# A minibinder's interface with ribosomal protein bL25

The target is the bacterial large ribosomal subunit protein bL25.

Target sequence: MKRISLKVMKRDTMKKSDLRKLRENDLVPGVIYGEGVKDNILISVPLKDIIDLIRLESEEDFLIELEIEKSRKKYIAVLQDEQFNPVTDEVTHIDFYSVSLDKPITSKVPIHFIGEPIGAKEGGVLFRTLYEIELEAKPLDLPSFIEVNINELKIGDSIHISDLEIPSNVKILHNPNETVVTVSTPTKEEVKVEEVPVEAEEVTQEGAETQATTQETKEKKEEKK

Starting binder sequence: GPLRLLGLSELHQRRKSFWRAVRAYMREKGYPEELIEKVLYKARGSVDLYAKNPEEVERRFAPFFPDEEDFEEFREFLRRYLGQ

Folding the sequences together gives this model.
Amino acid sequence: MKRISLKVMKRDTMKKSDLRKLRENDLVPGVIYGEGVKDNILISVPLKDIIDLIRLESEEDFLIELEIEKSRKKYIAVLQDEQFNPVTDEVTHIDFYSVSLDKPITSKVPIHFIGEPIGAKEGGVLFRTLYEIELEAKPLDLPSFIEVNINELKIGDSIHISDLEIPSNVKILHNPNETVVTVSTPTKEEVKVEEVPVEAEEVTQEGAETQATTQETKEKKEEKK
Amino acid sequence: GPLRLLGLSELHQRRKSFWRAVRAYMREKGYPEELIEKVLYKARGSVDLYAKNPEEVERRFAPFFPDEEDFEEFREFLRRYLGQ
């Protein structure tokens, strides 16, 4: 996974009034724990940097290199938890879990579908069966995302787990035959809409005309609609 | 390694999966990226609340959509994703 550097400040306080003052100054209280951390490390993090992490989480997986100011000690971590104000939805506390780079971890890595399939241009329906792939590897060996090119898919084509270009040092926790994405035949809704307008127009023209009074009267009423 | 994280990591992984699904949905529908970013920022804790209070979660999303039709379609997406 890619690493994002983050500078954090150590804090000594757990007092509610002091934590409120931190948040008033656009700092988010946090904690570091996990592998290689004997005692929880109390920190504060700039809110701007938390917002940047949040934006990235919606696109890809990453590790966070935590650097404590005025210290040479660095921790490689994952974002483990967030606490939110239930009224404002603002982040009020953040947990980082320190990971060992020598131990495998399991992660659901997002899929990035690239392009527009030929089958969809011809009226087929793109159906994404998986949006993420569960992988196991050492943290630095895991990809941040997996690209799947769908440009060449025709109606009736599928991409399976076995077709994916995933590094050989990564364990895939899916059946190789599992479908990732399919282009299927057009839906009945599309066909039904097309048929209804044609059928409605035809019925309207003939039915209204054959209110069969004089052609003259029928035709004028029939400009209808 | 840290398979013991799966309890806590599973919760945060569910949040990430939800945020990624919302982003994918909104991009597919052609919404502007600036709007998607606002929705995702406001939605950070919504996956945790949905099982207990789905109406409140839906109400939090409603202001971001330009009309009722767009919001109703998004609400159906939410129900399909979170209620399944």

All structures and binding outcomes described here come from computation, not from measurement.

## The N-terminal loop and helices 1 and 2

The first mutant carries L11S and Q13N in binder helix 1, and is predicted to leave binding essentially unchanged. Ser11 gains a hydrogen bond to target Asp81, while the shorter Asn13 gives up the glutamine's contact with target Lys108. The starting design remains the incumbent, the best design so far, on which each mutant is built until another improves on it.

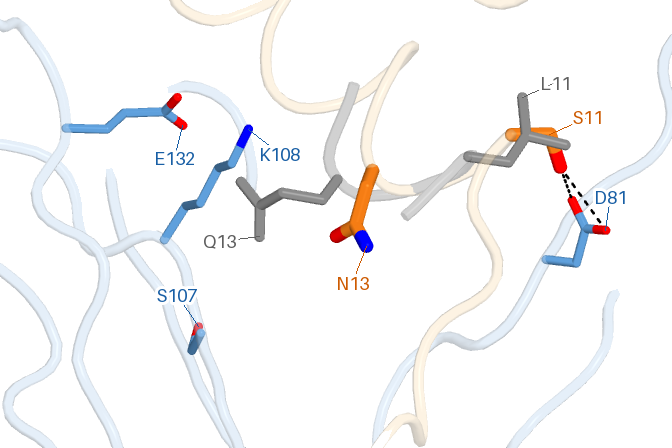
Q13N and L11S near target Asp81, Ser107, Lys108 and Glu132, with old side chains gray, new ones orange and target residues blue. These views use one predicted model apiece and draw its polar contacts as dashes; the discussion ignores those that don't recur across predictions.

P2L in the N-terminal loop and K42V in helix 2 also make little difference to predicted binding. Neither proline nor leucine at position 2 holds a steady contact, and both lysine and valine at 42 only graze target Asp89.

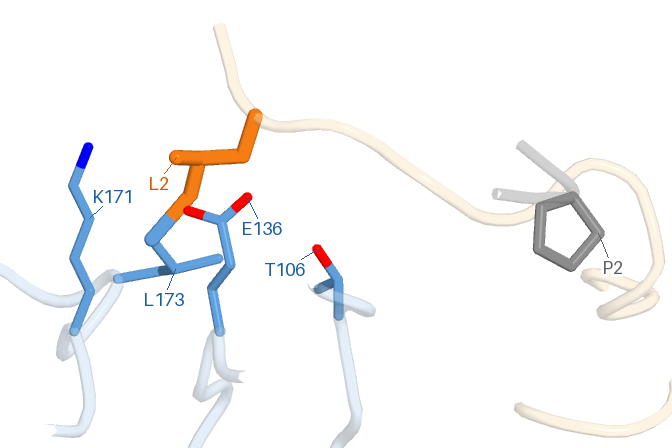
P2L, with the old binder laid onto the new pose, near target Thr106, Glu136, Lys171 and Leu173.

Combining L5D in the loop with R44Y in helix 2 is predicted to weaken binding. Position 5 makes no lasting contact either way. Tyr44 still rests against target Ile54 and Phe84, but lacks the charge for arginine's salt bridges to target Glu57 and Glu82, and the binder shifts. Those bridges also vanish in both earlier mutants, so their loss is an incomplete explanation.

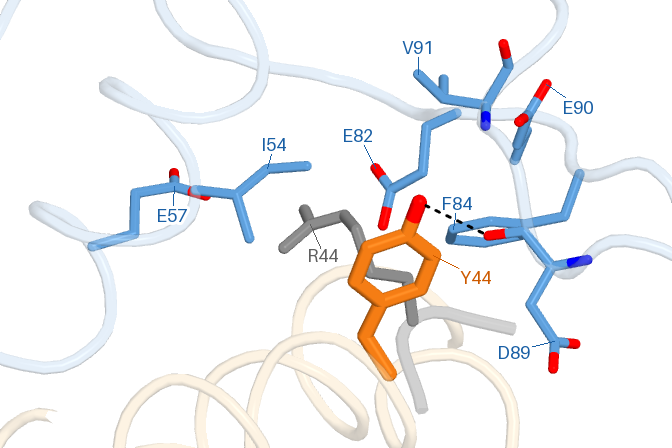
R44Y among target Ile54, Glu57, Glu82 and Phe84.

On its own, S17K in helix 1 is predicted to weaken binding. Ser17 hydrogen-bonds to target Glu132, whereas Lys17 merely lies against it in a shifted pose. Lysine offers the complementary charge, but is probably too long to use it here.

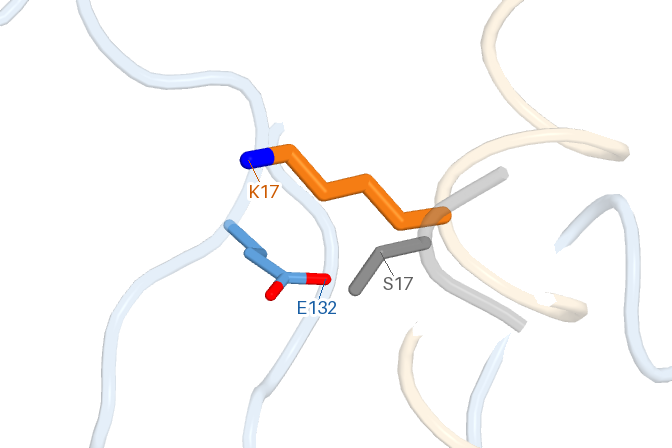
S17K beside target Glu132.

Q13E, R15V and K16F, all in helix 1, are together predicted to weaken binding sharply. In the incumbent, Gln13 touches target Lys108, while Arg15 and Lys16 form salt bridges with target Asp81 and Asp61, respectively. The mutant cannot be placed reliably on the target. Removing two positive charges and adding a negative one plausibly suits this acidic surface poorly.

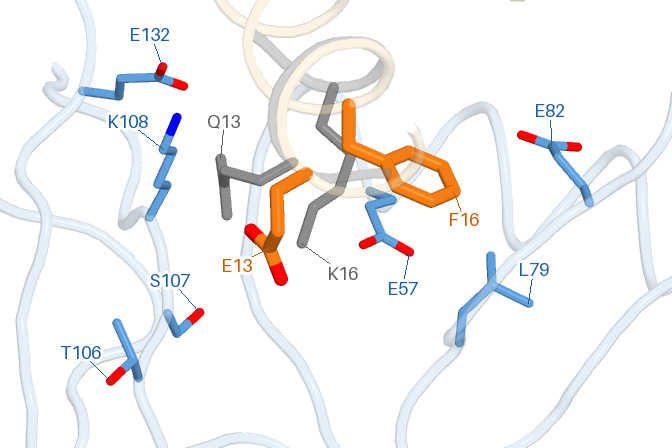
K16F and Q13E, with target residues including Glu57, Glu82, Lys108 and Glu132.

With E37G and R44E in helix 2, predicted binding is again much weaker. Gly37 loses the salt bridge to target Arg55, and glycine tends to destabilize helices. Glu44 keeps the contacts with target Ile54 and Phe84, but brings negative charge to a position that paired with target glutamates. The pose moves, and either substitution could be responsible.

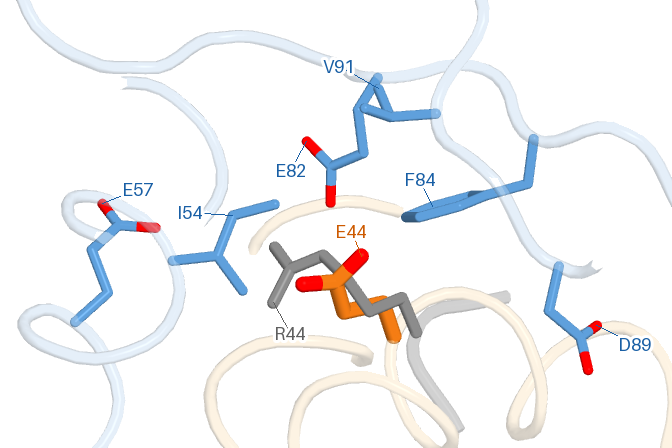
R44E among target Ile54, Glu57, Glu82 and Phe84.

G45P in helix 2 and Y81M in helix 4 are predicted to strengthen binding, and this mutant becomes the incumbent. Gly45 only brushes target Phe84, whereas the proline ring settles against both Phe84 and Asp89. As the pose adjusts, binder Trp19 also reaches target Ile54. Position 81 has no steady contact before or after, which makes proline the likelier contributor, though the two are not tested separately.

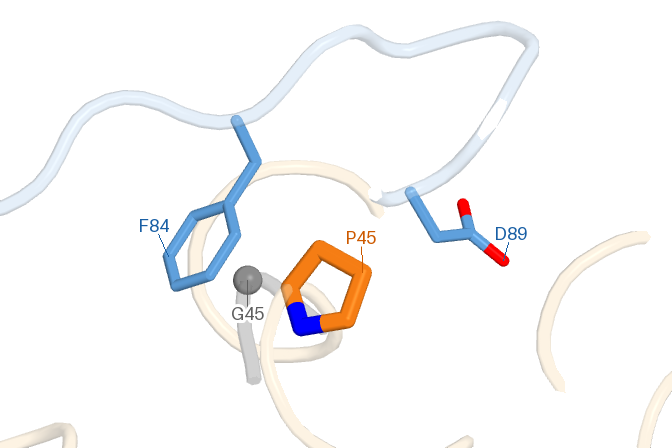
G45P beside target Phe84 and Asp89.

## Helix 1 and its flanking contacts

The single substitution H12A is predicted to weaken binding greatly. In helix 1, His12 hydrogen-bonds to target Glu57, Glu82 and the backbone of Leu79, while lying against Leu79 and Gln80. Alanine touches only target Asp81, and the binder slips. The histidine ring appears to supply both shape and polar bonds that a methyl group cannot.

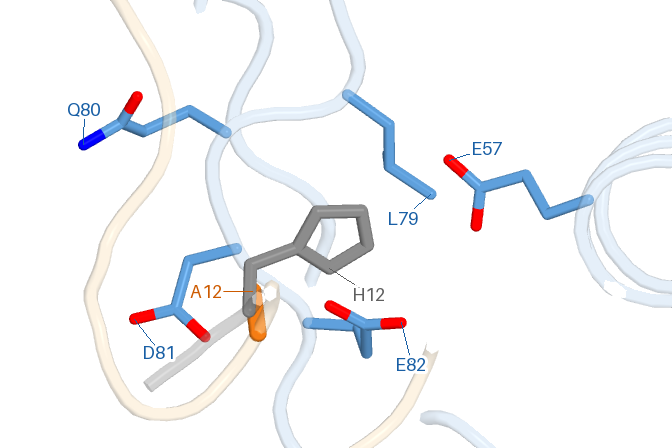
H12A near target Glu57, Leu79, Gln80, Asp81 and Glu82.

R20K in helix 1, paired with D48N in helix 2, is also predicted to weaken binding severely. Arg20 bonds to the backbones of target Glu57, Glu60 and Lys108 and forms salt bridges with Asp61 and Glu132, while binder Asp48 just skims target Phe84. No dependable binding arrangement emerges for the mutant. The likelier cause is Lys20, whose single amino group cannot span as many partners as arginine's broad guanidinium group.

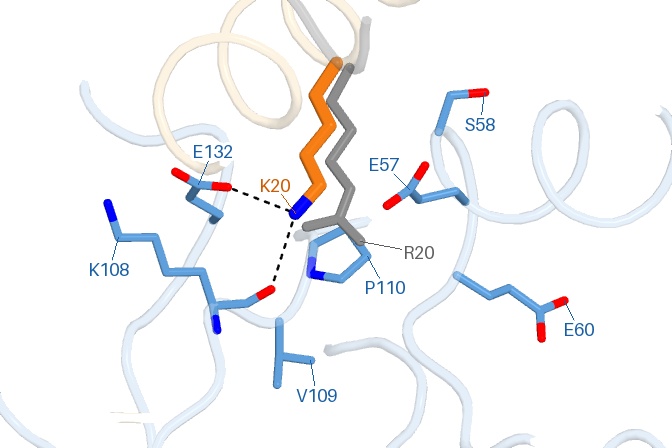
R20K with target Glu57, Ser58, Glu60, Lys108, Pro110 and Glu132.

Further along helix 1, R23Q is predicted to weaken binding. Glutamine still hydrogen-bonds to target Ser58, but loses arginine's close contact and salt bridge with target Glu59. The positive charge seems to matter here.

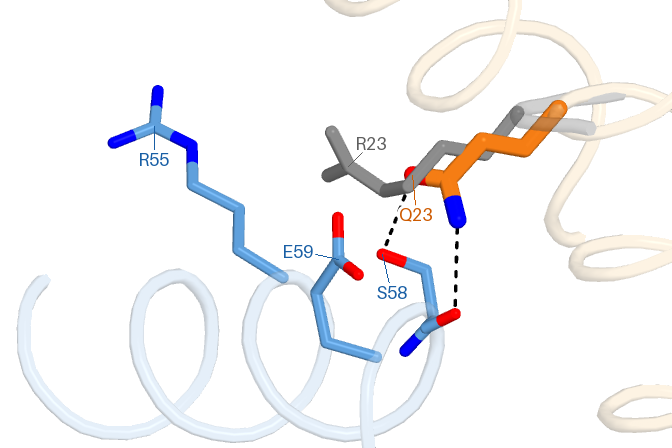
R23Q near target Arg55, Ser58 and Glu59.

The next mutant joins L8P in the loop, E28R in helix 1 and L49Q in helix 2, and its predicted binding is weaker. Positions 8 and 49 touch the target only lightly, before and after. Glu28 forms a salt bridge with target Arg128, so Arg28 turns an attraction into a likely repulsion, which may help explain the shifted pose.

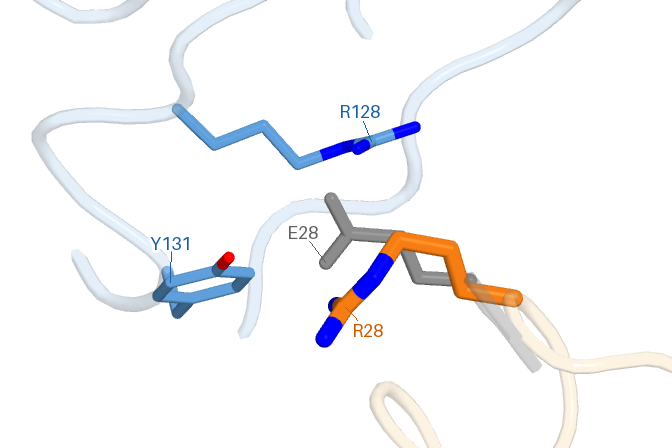
E28R near target Arg128 and Tyr131.

F18A and W19Y in helix 1, with E37D in helix 2, are predicted to weaken binding substantially. Trp19 covers target Ile54, Glu57 and Ser58, but the smaller tyrosine reaches only Ser58. Asp37 preserves the salt bridge to target Arg55. Position 18 has no steady target contact, although removing its ring could disturb the binder's own fold.

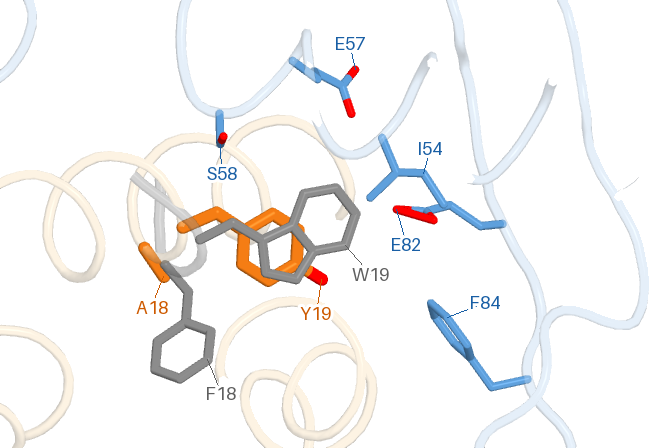
W19Y and F18A near target Ile54, Glu57, Ser58, Glu82 and Phe84.

## The N-terminal loop and the target's Asp89 loop

L8G is predicted to strengthen binding, giving a new incumbent. Neither leucine nor glycine at this loop position makes much contact. However, neighbouring Ser9 now forms a backbone-to-backbone hydrogen bond with target Gln80, in place of other loop contacts to that residue. Glycine's flexibility may let the loop lie more comfortably along the target strand.

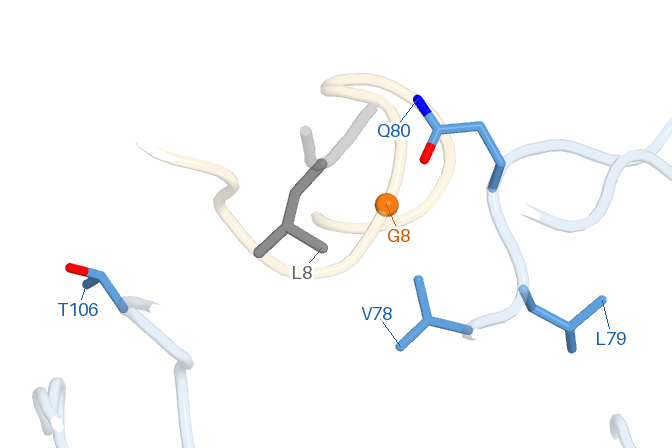
L8G beside target Val78, Leu79, Gln80 and Thr106.

A mutant with L5E in the loop, K42R in helix 2 and R60K in helix 3 is predicted to weaken binding markedly. In the incumbent, Leu5 sits against target Tyr97 and pairs its backbone with Thr106, but Glu5 keeps only a faint touch on Thr106. Binder Lys42 and Arg60 both form salt bridges with target Asp89, and neither replacement does so in the altered pose.

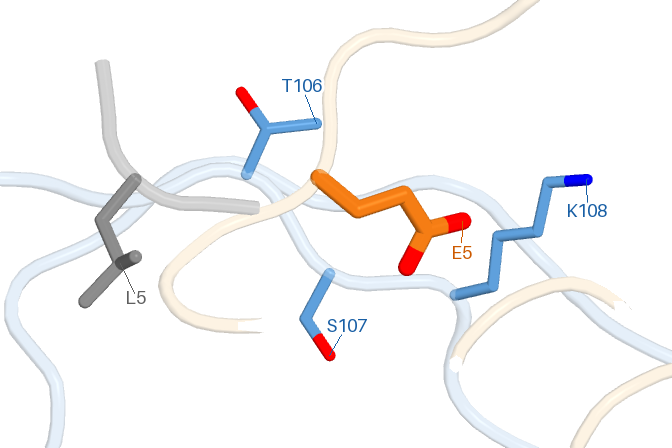
L5E, with the old binder laid onto the new pose, beside target Thr106, Ser107 and Lys108.

R60K alone is likewise predicted to weaken binding greatly, so it could account for the previous result. Lys60 retains the charge but makes no steady contact. Arginine's reach and forked tip are probably needed to hold target Asp89 from helix 3.

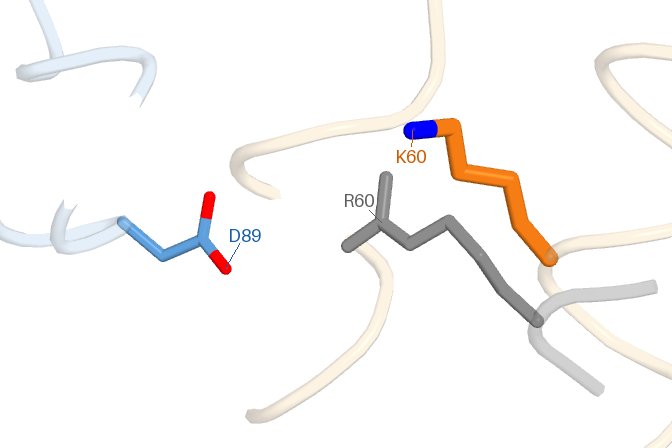
R60K and target Asp89.

Back in the N-terminal loop, S9G leaves predicted binding about where it was, and the incumbent stays. Glycine loses serine's side-chain hydrogen bond to target Gln80 and its contact with Asp81, but preserves the backbone pairing with Gln80. The main chain appears to do the useful work.

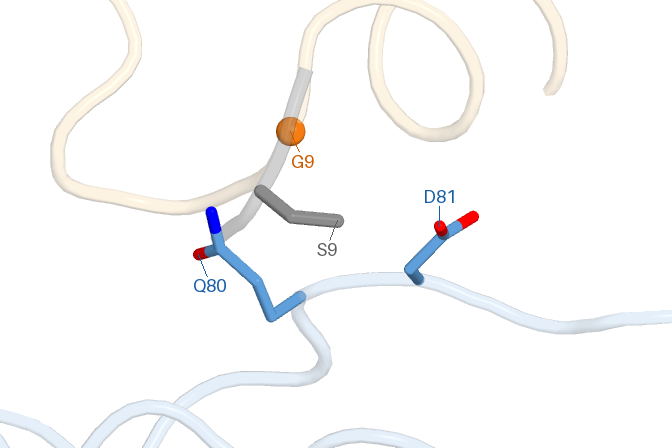
S9G beside target Gln80 and Asp81.

K16R and E28A in helix 1, together with P45R in helix 2, are predicted to strengthen binding, and all are carried forward. Arg16 keeps lysine's salt bridge to target Asp61 and adds one to Glu57, while Ala28 gives up the bridge to target Arg128. Arg45 retains proline's contacts with target Phe84 and Asp89, hydrogen-bonds to the Pro86 backbone and forms a salt bridge with Asp89, as binder Lys42 loses its own.

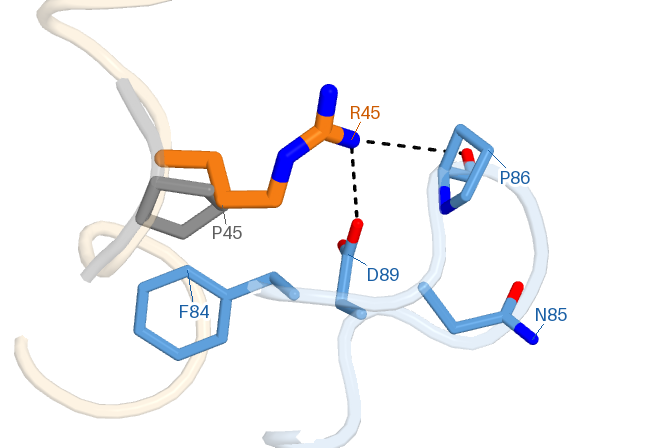
P45R against target Phe84, Asn85, Pro86 and Asp89.

The reversion R45P is predicted to weaken binding sharply and is not kept. Proline still lies against target Phe84 and Asp89, but cannot supply the salt bridge or the hydrogen bond to Pro86. This isolates Arg45 as an important contributor in this design, probably because it combines surface contact with polar bonds.

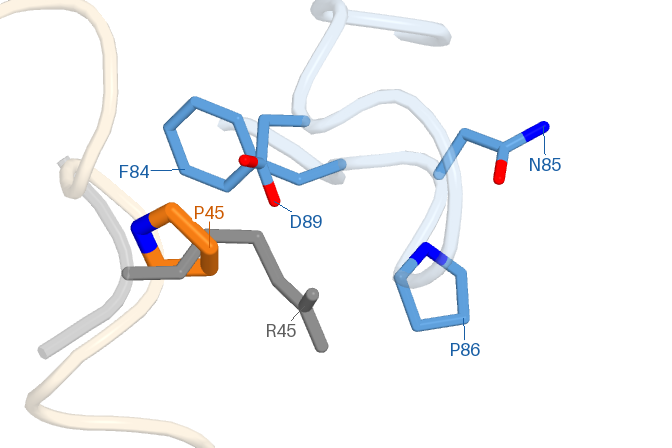
R45P against target Phe84, Asn85, Pro86 and Asp89.

## The whole interface

The best design is the K16R, E28A and P45R mutant. Relative to the start it carries L8G, K16R, E28A, G45R and Y81M, and it is predicted to bind much more strongly, with a confidently modelled interface.

Final binder sequence: GPLRLLGGSELHQRRRSFWRAVRAYMRAKGYPEELIEKVLYKARRSVDLYAKNPEEVERRFAPFFPDEEDFEEFREFLRRMLGQ

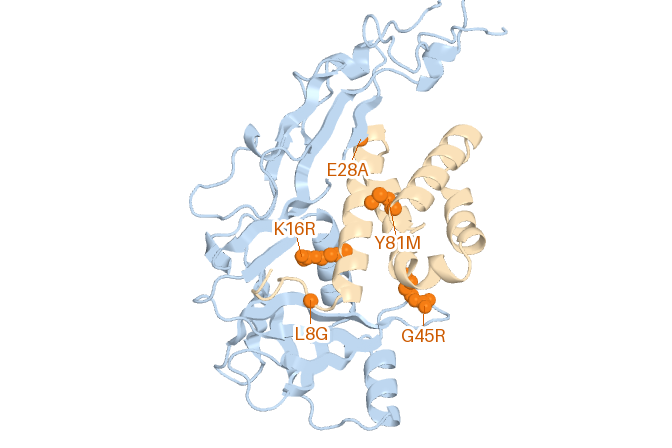
The final complex, with the target pale blue, the binder pale orange and side chains that differ from the start as orange spheres.

The predictions favor a binder that meets this target's acidic patches with arginine. On the binder, Arg45 and Arg60 hold target Asp89, Arg23 pairs with target Glu59, and Arg20 links target Asp61 and Glu132 with nearby backbone. They also favor the hydrogen-bonding ring of binder His12, a small polar residue at 17 and flexible glycine at 8, beside a backbone that pairs with the target strand. Evidence from combined substitutions supports, less firmly, keeping large aromatic Trp19 and positive charge at 15, 16 and 44.

The changes to avoid, by these predictions, are lysine at 17 or 60 and probably at 20, alanine at 12, and loss of the positive charge at 23 or 45. Like charges facing each other, as with glutamate at 44 or arginine at 28, also appear unfavorable.